Scientist: A lone phenylalanine sits among acidic side chains on our target, a bacterial HPr family phosphocarrier protein. What does a nanobody need to hold that patch?

The target is: MKEIKHIIKDPQGIHARPAGVLVKKAGEFSSKITITNKGKQADAKRILAVMSLGAKSGEELDFLIEGEDEQVAFEAISEFLKENL

The starting nanobody is: QVQLVESGGGLVQAGGSLRLSCAASGFTSSIIYMNWFRRAPGKEREFVAAIRWSSGSTFYTDSVQGRFTISRDHAKNTVSLQMNSLRPEDTAVYYCAANARRGGGAELYWGQGTRVTVSA

In silico complex, binder last:
């Protein structure tokens, strides 16, 4: 099990473009990837769930990654977050 | 049928080098990442390195950073792991693994492993 905590730096929060890229990246892995934001959870592989978080700039995203490829998923998603949110 | 076959394992003295290879077959254009994992005696399987098949972007676990290099060959459908400056703690069965798209999602496929023994 791997966990990422990330503070959103994008002034628009998780808007449609970064949400789409995130969902596509999460879908590259067999691991279960769950996002928590302000107590609300979303499957990171489903665009409508991610968008429904309503996550804004300055808020914390908590990713929980669990599965056989969890380490490579952790690395790839960490890199995406650093560069894009 | 999809298949991953590792080769190149063996016995080497500490400080030595080995090159592992993994041939992938039955994967059309569905491979997303190729990976190396290892299982040391008495331990759980752990991640070693990965390469994104399309871009060549690489990831390494901290303990091998700077000593191991993962590379890919599109023409041969192979991934390799060059292991330099080997230590006794690198002793393990090394597994090739592939993240590949199947149906609506990605799955992880495993090879049978190749044994690496690093003697003091």
């Amino acid at each position: 099990m791997k966990e990422i905590k990330h503070i959103i730096k994008d002034p628009q929060g998780i808007h449609a473009r970064p949400a789409g890229v995130l969902v596509k990246k999460a879908g590259e892995f067999s691991s279960k990837i769950t996002i928590t934001n302000k107590g609300k959870q979303a499957d990171a592989k489903r665009i409508l769930a991610v968008m429904s978080l309503g996550a804004k700039s300055g808020e914390e995203l908590d990713f929980l990654i669990e599965g056989e490829d969890e380490q490579v998923a952790f690395e790839a998603i960490s890199e995406f977050l650093k560069e894009n949110l | 049928q999809v298949q991953l076959v590792e080769s190149g394992g063996g016995l080497v003295q500490a400080g030595g080098s080995l090159r592992l290879s993994c041939a992938a077959s039955g994967f059309t254009s569905s491979i997303i990442y190729m990976n190396w994992f290892r299982r040391a005696p008495g331990k759980e399987r752990e991640f070693v390195a990965a390469i994104r098949w399309s871009s060549g972007s690489t990831f390494y676990t901290d303990s091998v950073q700077g000593r191991f290099t993962i590379s890919r060959d599109h023409a041969k459908n192979t991934v390799s792991l060059q292991m330099n400056s080997l230590r006794p703690e690198d002793t393990a069965v090394y597994y090739c693994a592939a993240n590949a798209r199947r149906g609506g999602g990605a799955e992880l496929y495993w090879g049978q492993g190749t044994r690496v023994t690093v003697s003091a």

Colleague: Every structure here is computed, so each effect on binding is a prediction, not a measurement. Numbering runs sequentially along each chain, with no antibody scheme. At the start, binder Y33 lies against that phenylalanine, target F29, along with target E28 and V72. Binder R52 forms a salt bridge with target E28, while CDR3 reaches the target's acidic loop at E68 and D69.

Scientist: If the nanobody carries I32→M in CDR1, does it lose grip?

Colleague: No, its predicted grip stays about the same. Methionine rests against target E28 just as isoleucine does, so the starting sequence remains the working design.

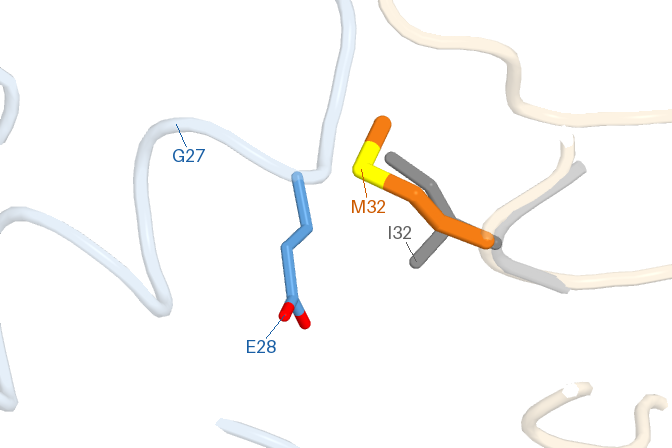
Binder I32→M near target G27 and E28, with the old side chain gray, the new one orange and target residues blue. Throughout, dashed lines are the polar contacts of just the one model drawn; the text goes by what most predictions agree on, which may be fewer bonds.

Scientist: With I32→H and, in CDR3, L108→V, does the binder become less sticky?

Colleague: No, it is predicted to be stickier. Histidine still meets target E28, and the shorter valine still meets target E68 and D69. Binder N99 gains packing against target D69, while binder W110 loses its packing against target E68. A polar ring may suit the glutamate, or a smaller side chain may let CDR3 settle, but the credit can't be divided. Both enter the working design.

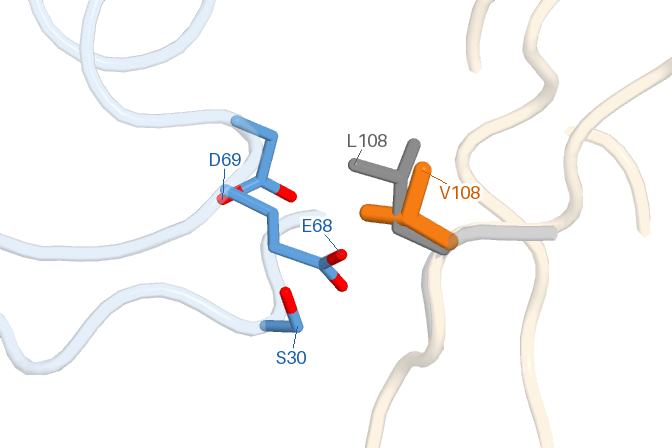
Binder L108→V beside target S30, E68 and D69.

Scientist: Rate H32→Y with V108→K: helps, hurts, or neutral?

Colleague: It hurts predicted binding badly. Tyrosine keeps the contact with target E28, and lysine lies along target E68 and D69, though without a salt bridge. The contacts don't explain so large a drop.

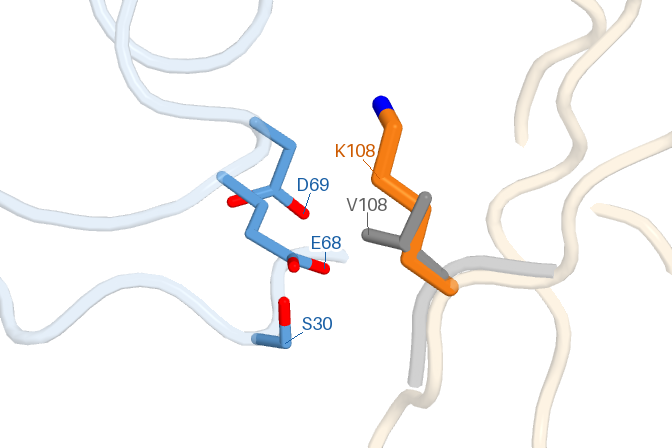
Binder V108→K beside target S30, E68 and D69.

Scientist: Would a variant with H32→I and V108→P lose its hold?

Colleague: Yes, its modelled hold loosens sharply, and it has no reliable placement on the target. Isoleucine merely restores the starting residue, so I suspect proline, which restricts the backbone and could distort CDR3.

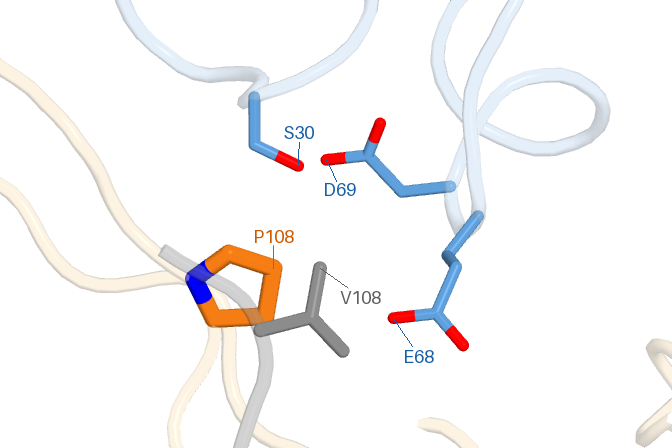
Binder V108→P with target S30, E68 and D69.

Scientist: Is the binder less sticky with Y33→F in CDR1 and R52→Q in CDR2?

Colleague: Yes, far less in the prediction, which finds no convincing bound arrangement. In the working design, binder Y33 hydrogen-bonds to target E28 and binder R52 pairs with its charge. This variant removes both the hydroxyl and the positive charge, so either loss could be responsible.

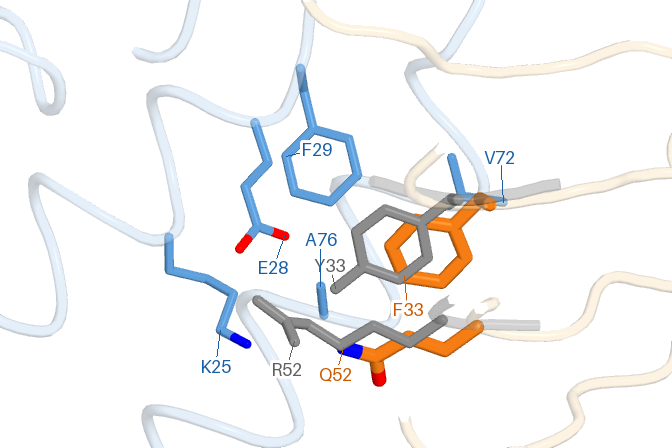
Binder Y33→F and R52→Q near target K25, E28, F29 and V72.

Scientist: How do you rate A106→V with E107→D, both in CDR3?

Colleague: Neutral for predicted binding. Valine keeps alanine's contacts with target E28 and F29 and adds target S30, which either acidic side chain only grazes. The extra contact brings no evident gain, and the pair isn't kept.

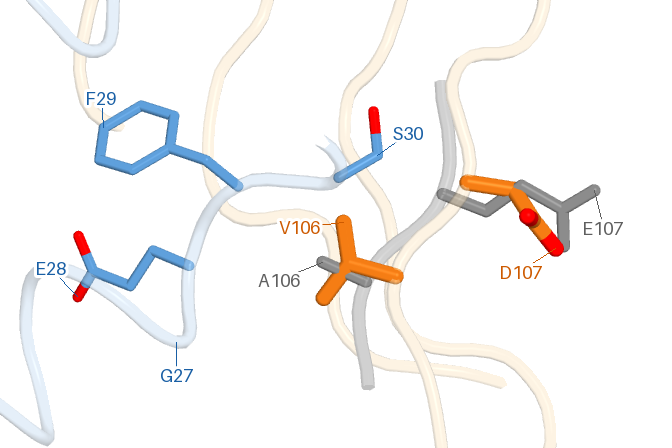
Binder A106→V and E107→D beside target E28, F29 and S30.

Scientist: Would Y33→M alone loosen the grip?

Colleague: Yes, the computed grip loosens greatly, leaving no trustworthy pose. Tyrosine spans target E28, F29 and V72, and a flexible methionine probably can't replace its broad, rigid ring.

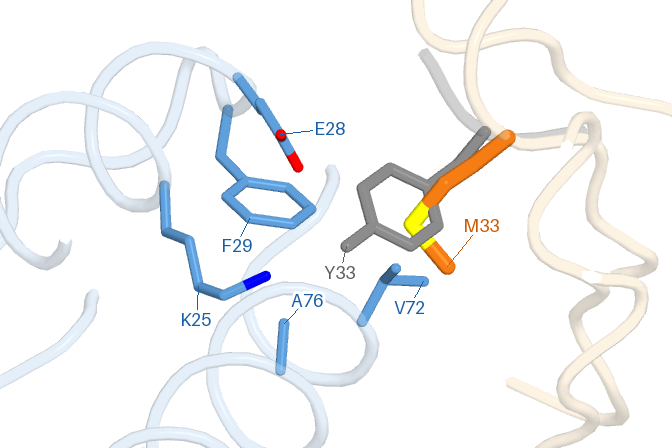
Binder Y33→M with target E28, F29 and V72.

Scientist: Does Y33→L, together with N99→P in CDR3, reduce stickiness?

Colleague: Yes, expected stickiness falls steeply, and the binder's position becomes uncertain. Leucine removes the ring facing target F29, while proline removes the amide that hydrogen-bonds to target D69. Their effects can't be separated here.

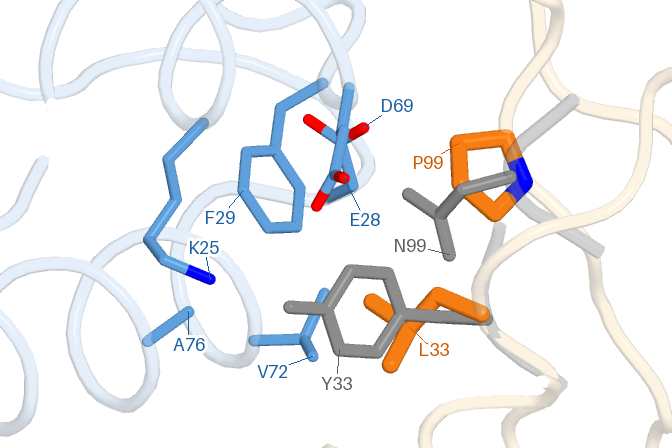
Binder Y33→L and N99→P, laid onto the earlier design's pose, near target E28, F29, D69 and V72.

Scientist: Does Y33→V help, hurt, or make no difference?

Colleague: It hurts severely in the model, with no dependable complex. Valine is hydrophobic but presumably too short to bridge target F29 and V72 as tyrosine does.

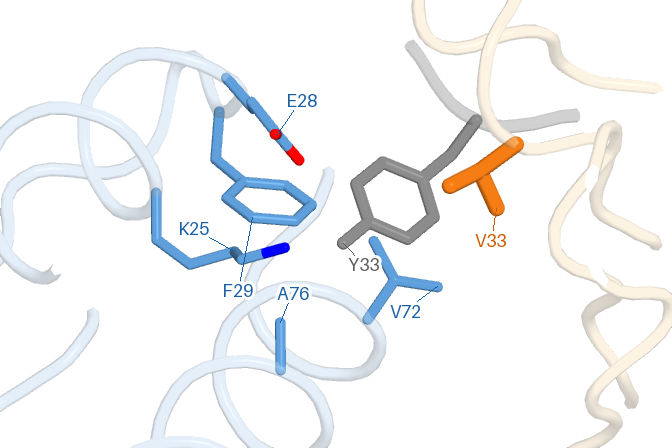
Binder Y33→V with target E28, F29 and V72.

Scientist: With A50→F in CDR2 and E107→H, would the binder lose grip?

Colleague: No, the predicted grip is about level. Phenylalanine extends alanine's contact with target V72 to target E75, and histidine only brushes target S30. Binder F37 and F47 gain contact with target V72, and binder Y33 hydrogen-bonds to target K25, but binder N99 loses packing against target D69. These shifts may cancel, and the working design stands.

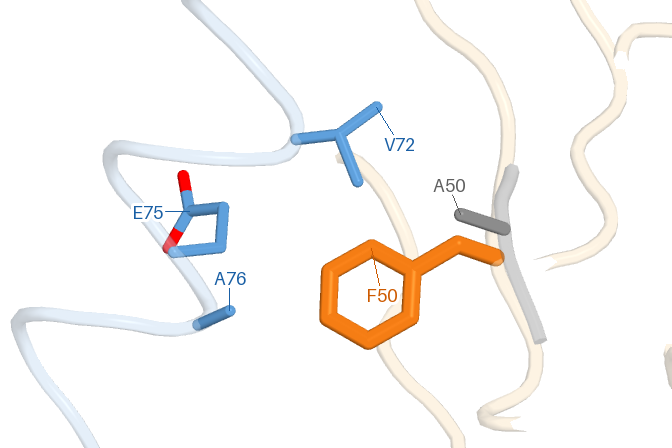
Binder A50→F beside target V72, E75 and A76.

Scientist: Do H32→I and V108→I make it less sticky?

Colleague: Yes, less sticky by prediction. Both positions keep their target partners, but binder N99 loses packing against target D69, and binder W110 loses a hydrogen bond to target E68. The larger residue at binder position 108 may unsettle its neighbours, though this pair doesn't isolate it.

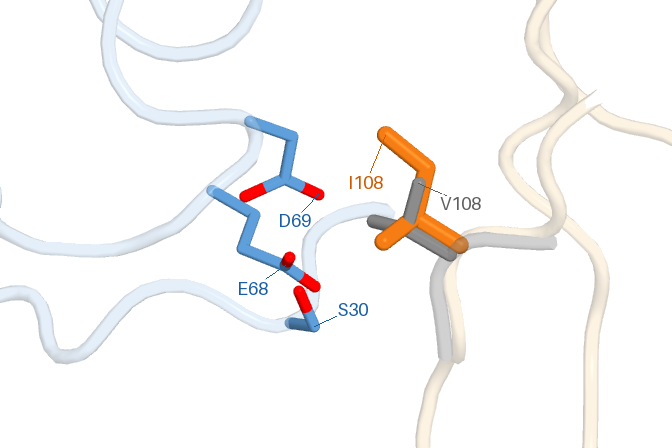
Binder V108→I beside target S30, E68 and D69.

Scientist: What is your rating for N99→K with E107→Y?

Colleague: The pair hurts modelled binding heavily, and no credible pose emerges. Binder position 107 hardly reaches the target and has changed in neutral variants, so the likelier cause is replacing the short asparagine that hydrogen-bonds to target D69 with a long lysine.

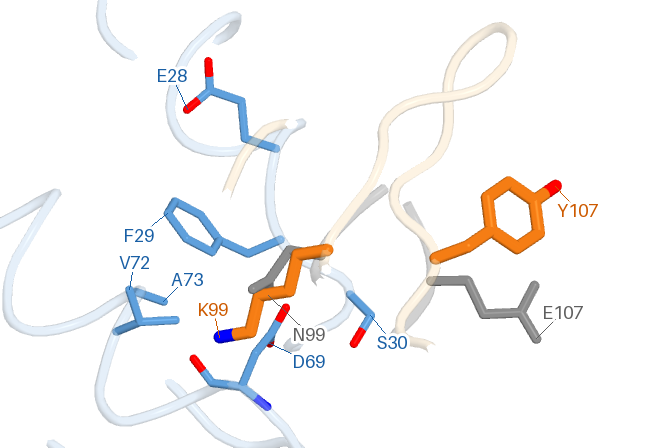
Binder N99→K and E107→Y, laid onto the earlier design's pose, near target F29, S30 and D69.

Scientist: Would the Y33→H variant have a looser hold?

Colleague: Yes, its predicted hold loosens. Histidine keeps the hydrogen bond to target E28 and the contacts with target F29 and V72, but no longer packs against that glutamate. It costs less than methionine or valine, which suggests that a flat ring matters and that tyrosine's larger one fits better.

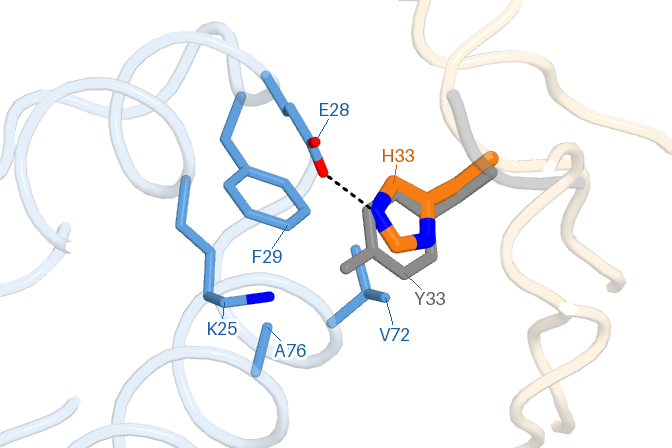
Binder Y33→H with target E28, F29 and V72.

Scientist: With V108→R alone, is the binder less sticky?

Colleague: Yes, it is computed to be much less sticky. Arginine touches target D69 but gives up target E68 and forms no salt bridge, although binder N35 and F47 gain packing against target V72. As in the lysine variant, a long positive side chain seems to fit poorly despite the nearby acids.

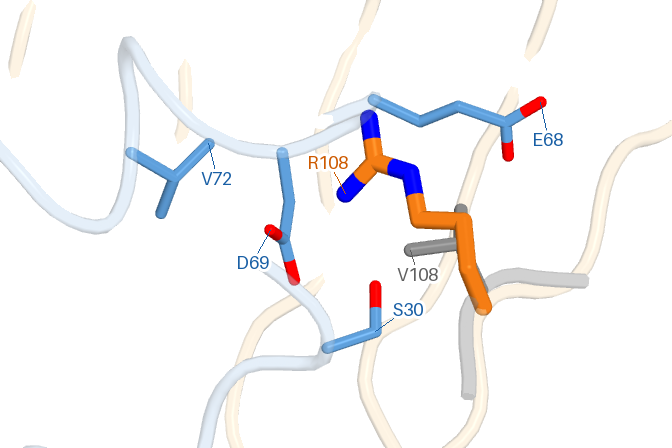
Binder V108→R with target S30, E68, D69 and V72.

Scientist: Rate N35→M in CDR1: helps, hurts, or neutral?

Colleague: It helps predicted binding. Asparagine scarcely reaches target V72, whereas methionine lies against both target D69 and V72, plausibly filling spare room. Binder N99 gains a hydrogen bond to the backbone of target E28, and binder W110 packs against target E68 again. Binder A50 leaves target V72, and binder Y33 loses its packing and hydrogen bond with target E28, so that bond appears dispensable. M35 joins the working design.

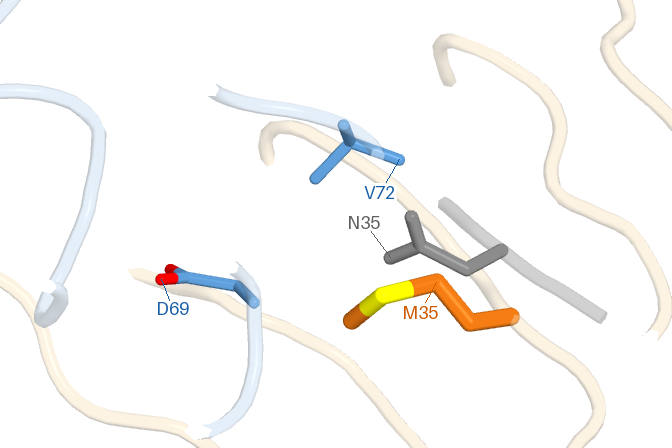
Binder N35→M beside target D69 and V72.

Scientist: Would F59→Y in CDR2, with V108→S, cost it grip?

Colleague: Yes, the modelled grip loosens. Tyrosine keeps target E75 and adds target V72, while serine trades packing against target E68 and D69 for a hydrogen bond to target S30. Binder F37, F47 and A50 gain contacts, but binder M35 leaves target V72 and binder W110 loses its hydrogen bond to target E68. Serine's retreat from the acidic loop is a plausible cause, though tyrosine may contribute.

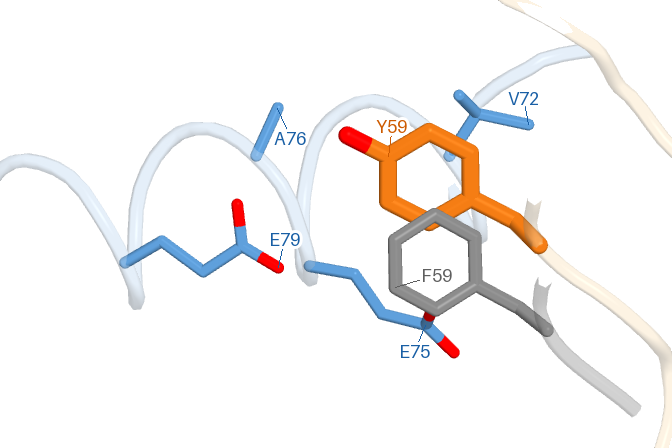
Binder F59→Y near target V72, E75, A76 and E79.

Scientist: Does F59→L leave the binder less sticky?

Colleague: No, it is expected to be stickier. Phenylalanine in the working design rests only on target E75, while leucine meets target Q71, V72 and E75. Its smaller, branched side chain may nestle against the helix better than a flat ring. The working design takes L59.

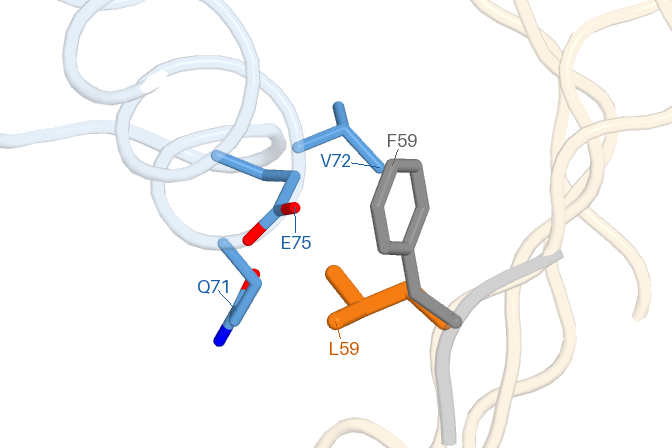
Binder F59→L beside target Q71, V72 and E75.

Scientist: How would you rate R52→Y with A106→S?

Colleague: It hurts greatly in the prediction, with no secure placement. Tyrosine can't reproduce arginine's salt bridge to target E28, and serine puts a hydroxyl where alanine meets target E28 and F29. Both variants lacking binder R52 fare very poorly, but each carries a second substitution.

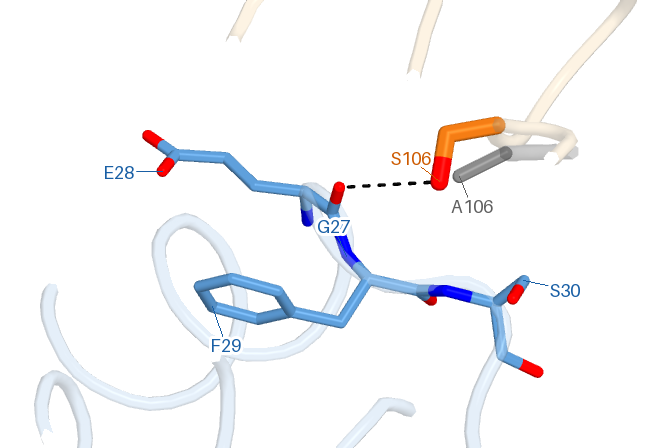
Binder A106→S near target G27, E28, F29 and S30.

Scientist: If V108→I is made by itself, does the binder lose grip?

Colleague: Yes, its predicted grip loosens. Isoleucine still meets target E68 and D69, but binder M35 loses target D69. The hydrogen bonds from binder N99 to the target E28 backbone and from binder W110 to target E68 also disappear. One extra carbon seems enough to disturb the surrounding fit.

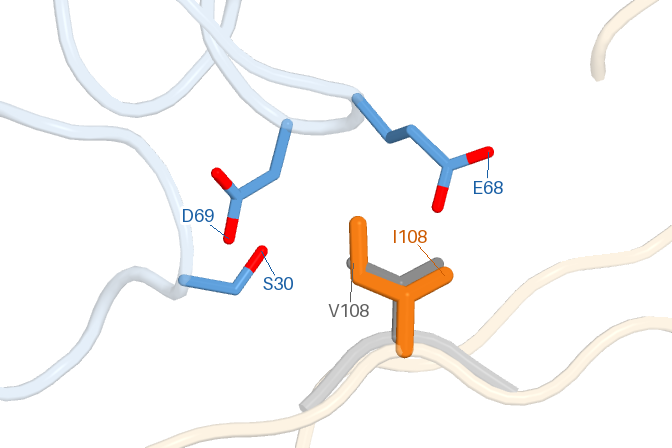
Binder V108→I with target S30, E68 and D69.

Scientist: Which design comes out best overall?

Colleague: The one carrying I32→H, N35→M, F59→L and L108→V. It is predicted to bind far better than the start, and its interface is modelled with confidence.

Its sequence is: QVQLVESGGGLVQAGGSLRLSCAASGFTSSIHYMMWFRRAPGKEREFVAAIRWSSGSTLYTDSVQGRFTISRDHAKNTVSLQMNSLRPEDTAVYYCAANARRGGGAEVYWGQGTRVTVSA

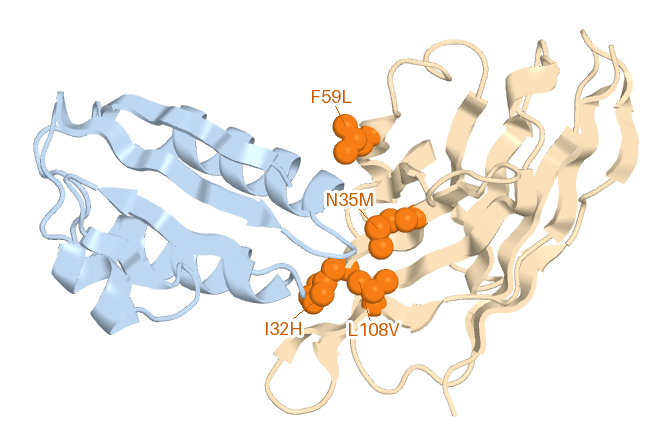
The whole final complex, with the target pale blue, the binder pale orange and side chains that differ from the start as orange spheres.

Scientist: So what does this target want from a binder?

Colleague: The predictions favor closely fitted, largely nonpolar side chains, even on this acidic surface. On the binder, that means tyrosine at 33 over target F29 and V72, methionine at 35 reaching target D69 and V72, leucine at 59 along the helix, and compact valine at 108 against target E68 and D69.

They also favor keeping binder R52 for its salt bridge to target E28, binder N99 for its hydrogen bonds to target D69 and the E28 backbone, and binder H32 beside target E28, though that evidence comes from paired substitutions. Binder positions 50, 106 and 107 look more tolerant. The predictions argue against giving up the ring at binder position 33, enlarging the valine at 108, or placing long positive side chains by the acidic loop on the strength of charge alone.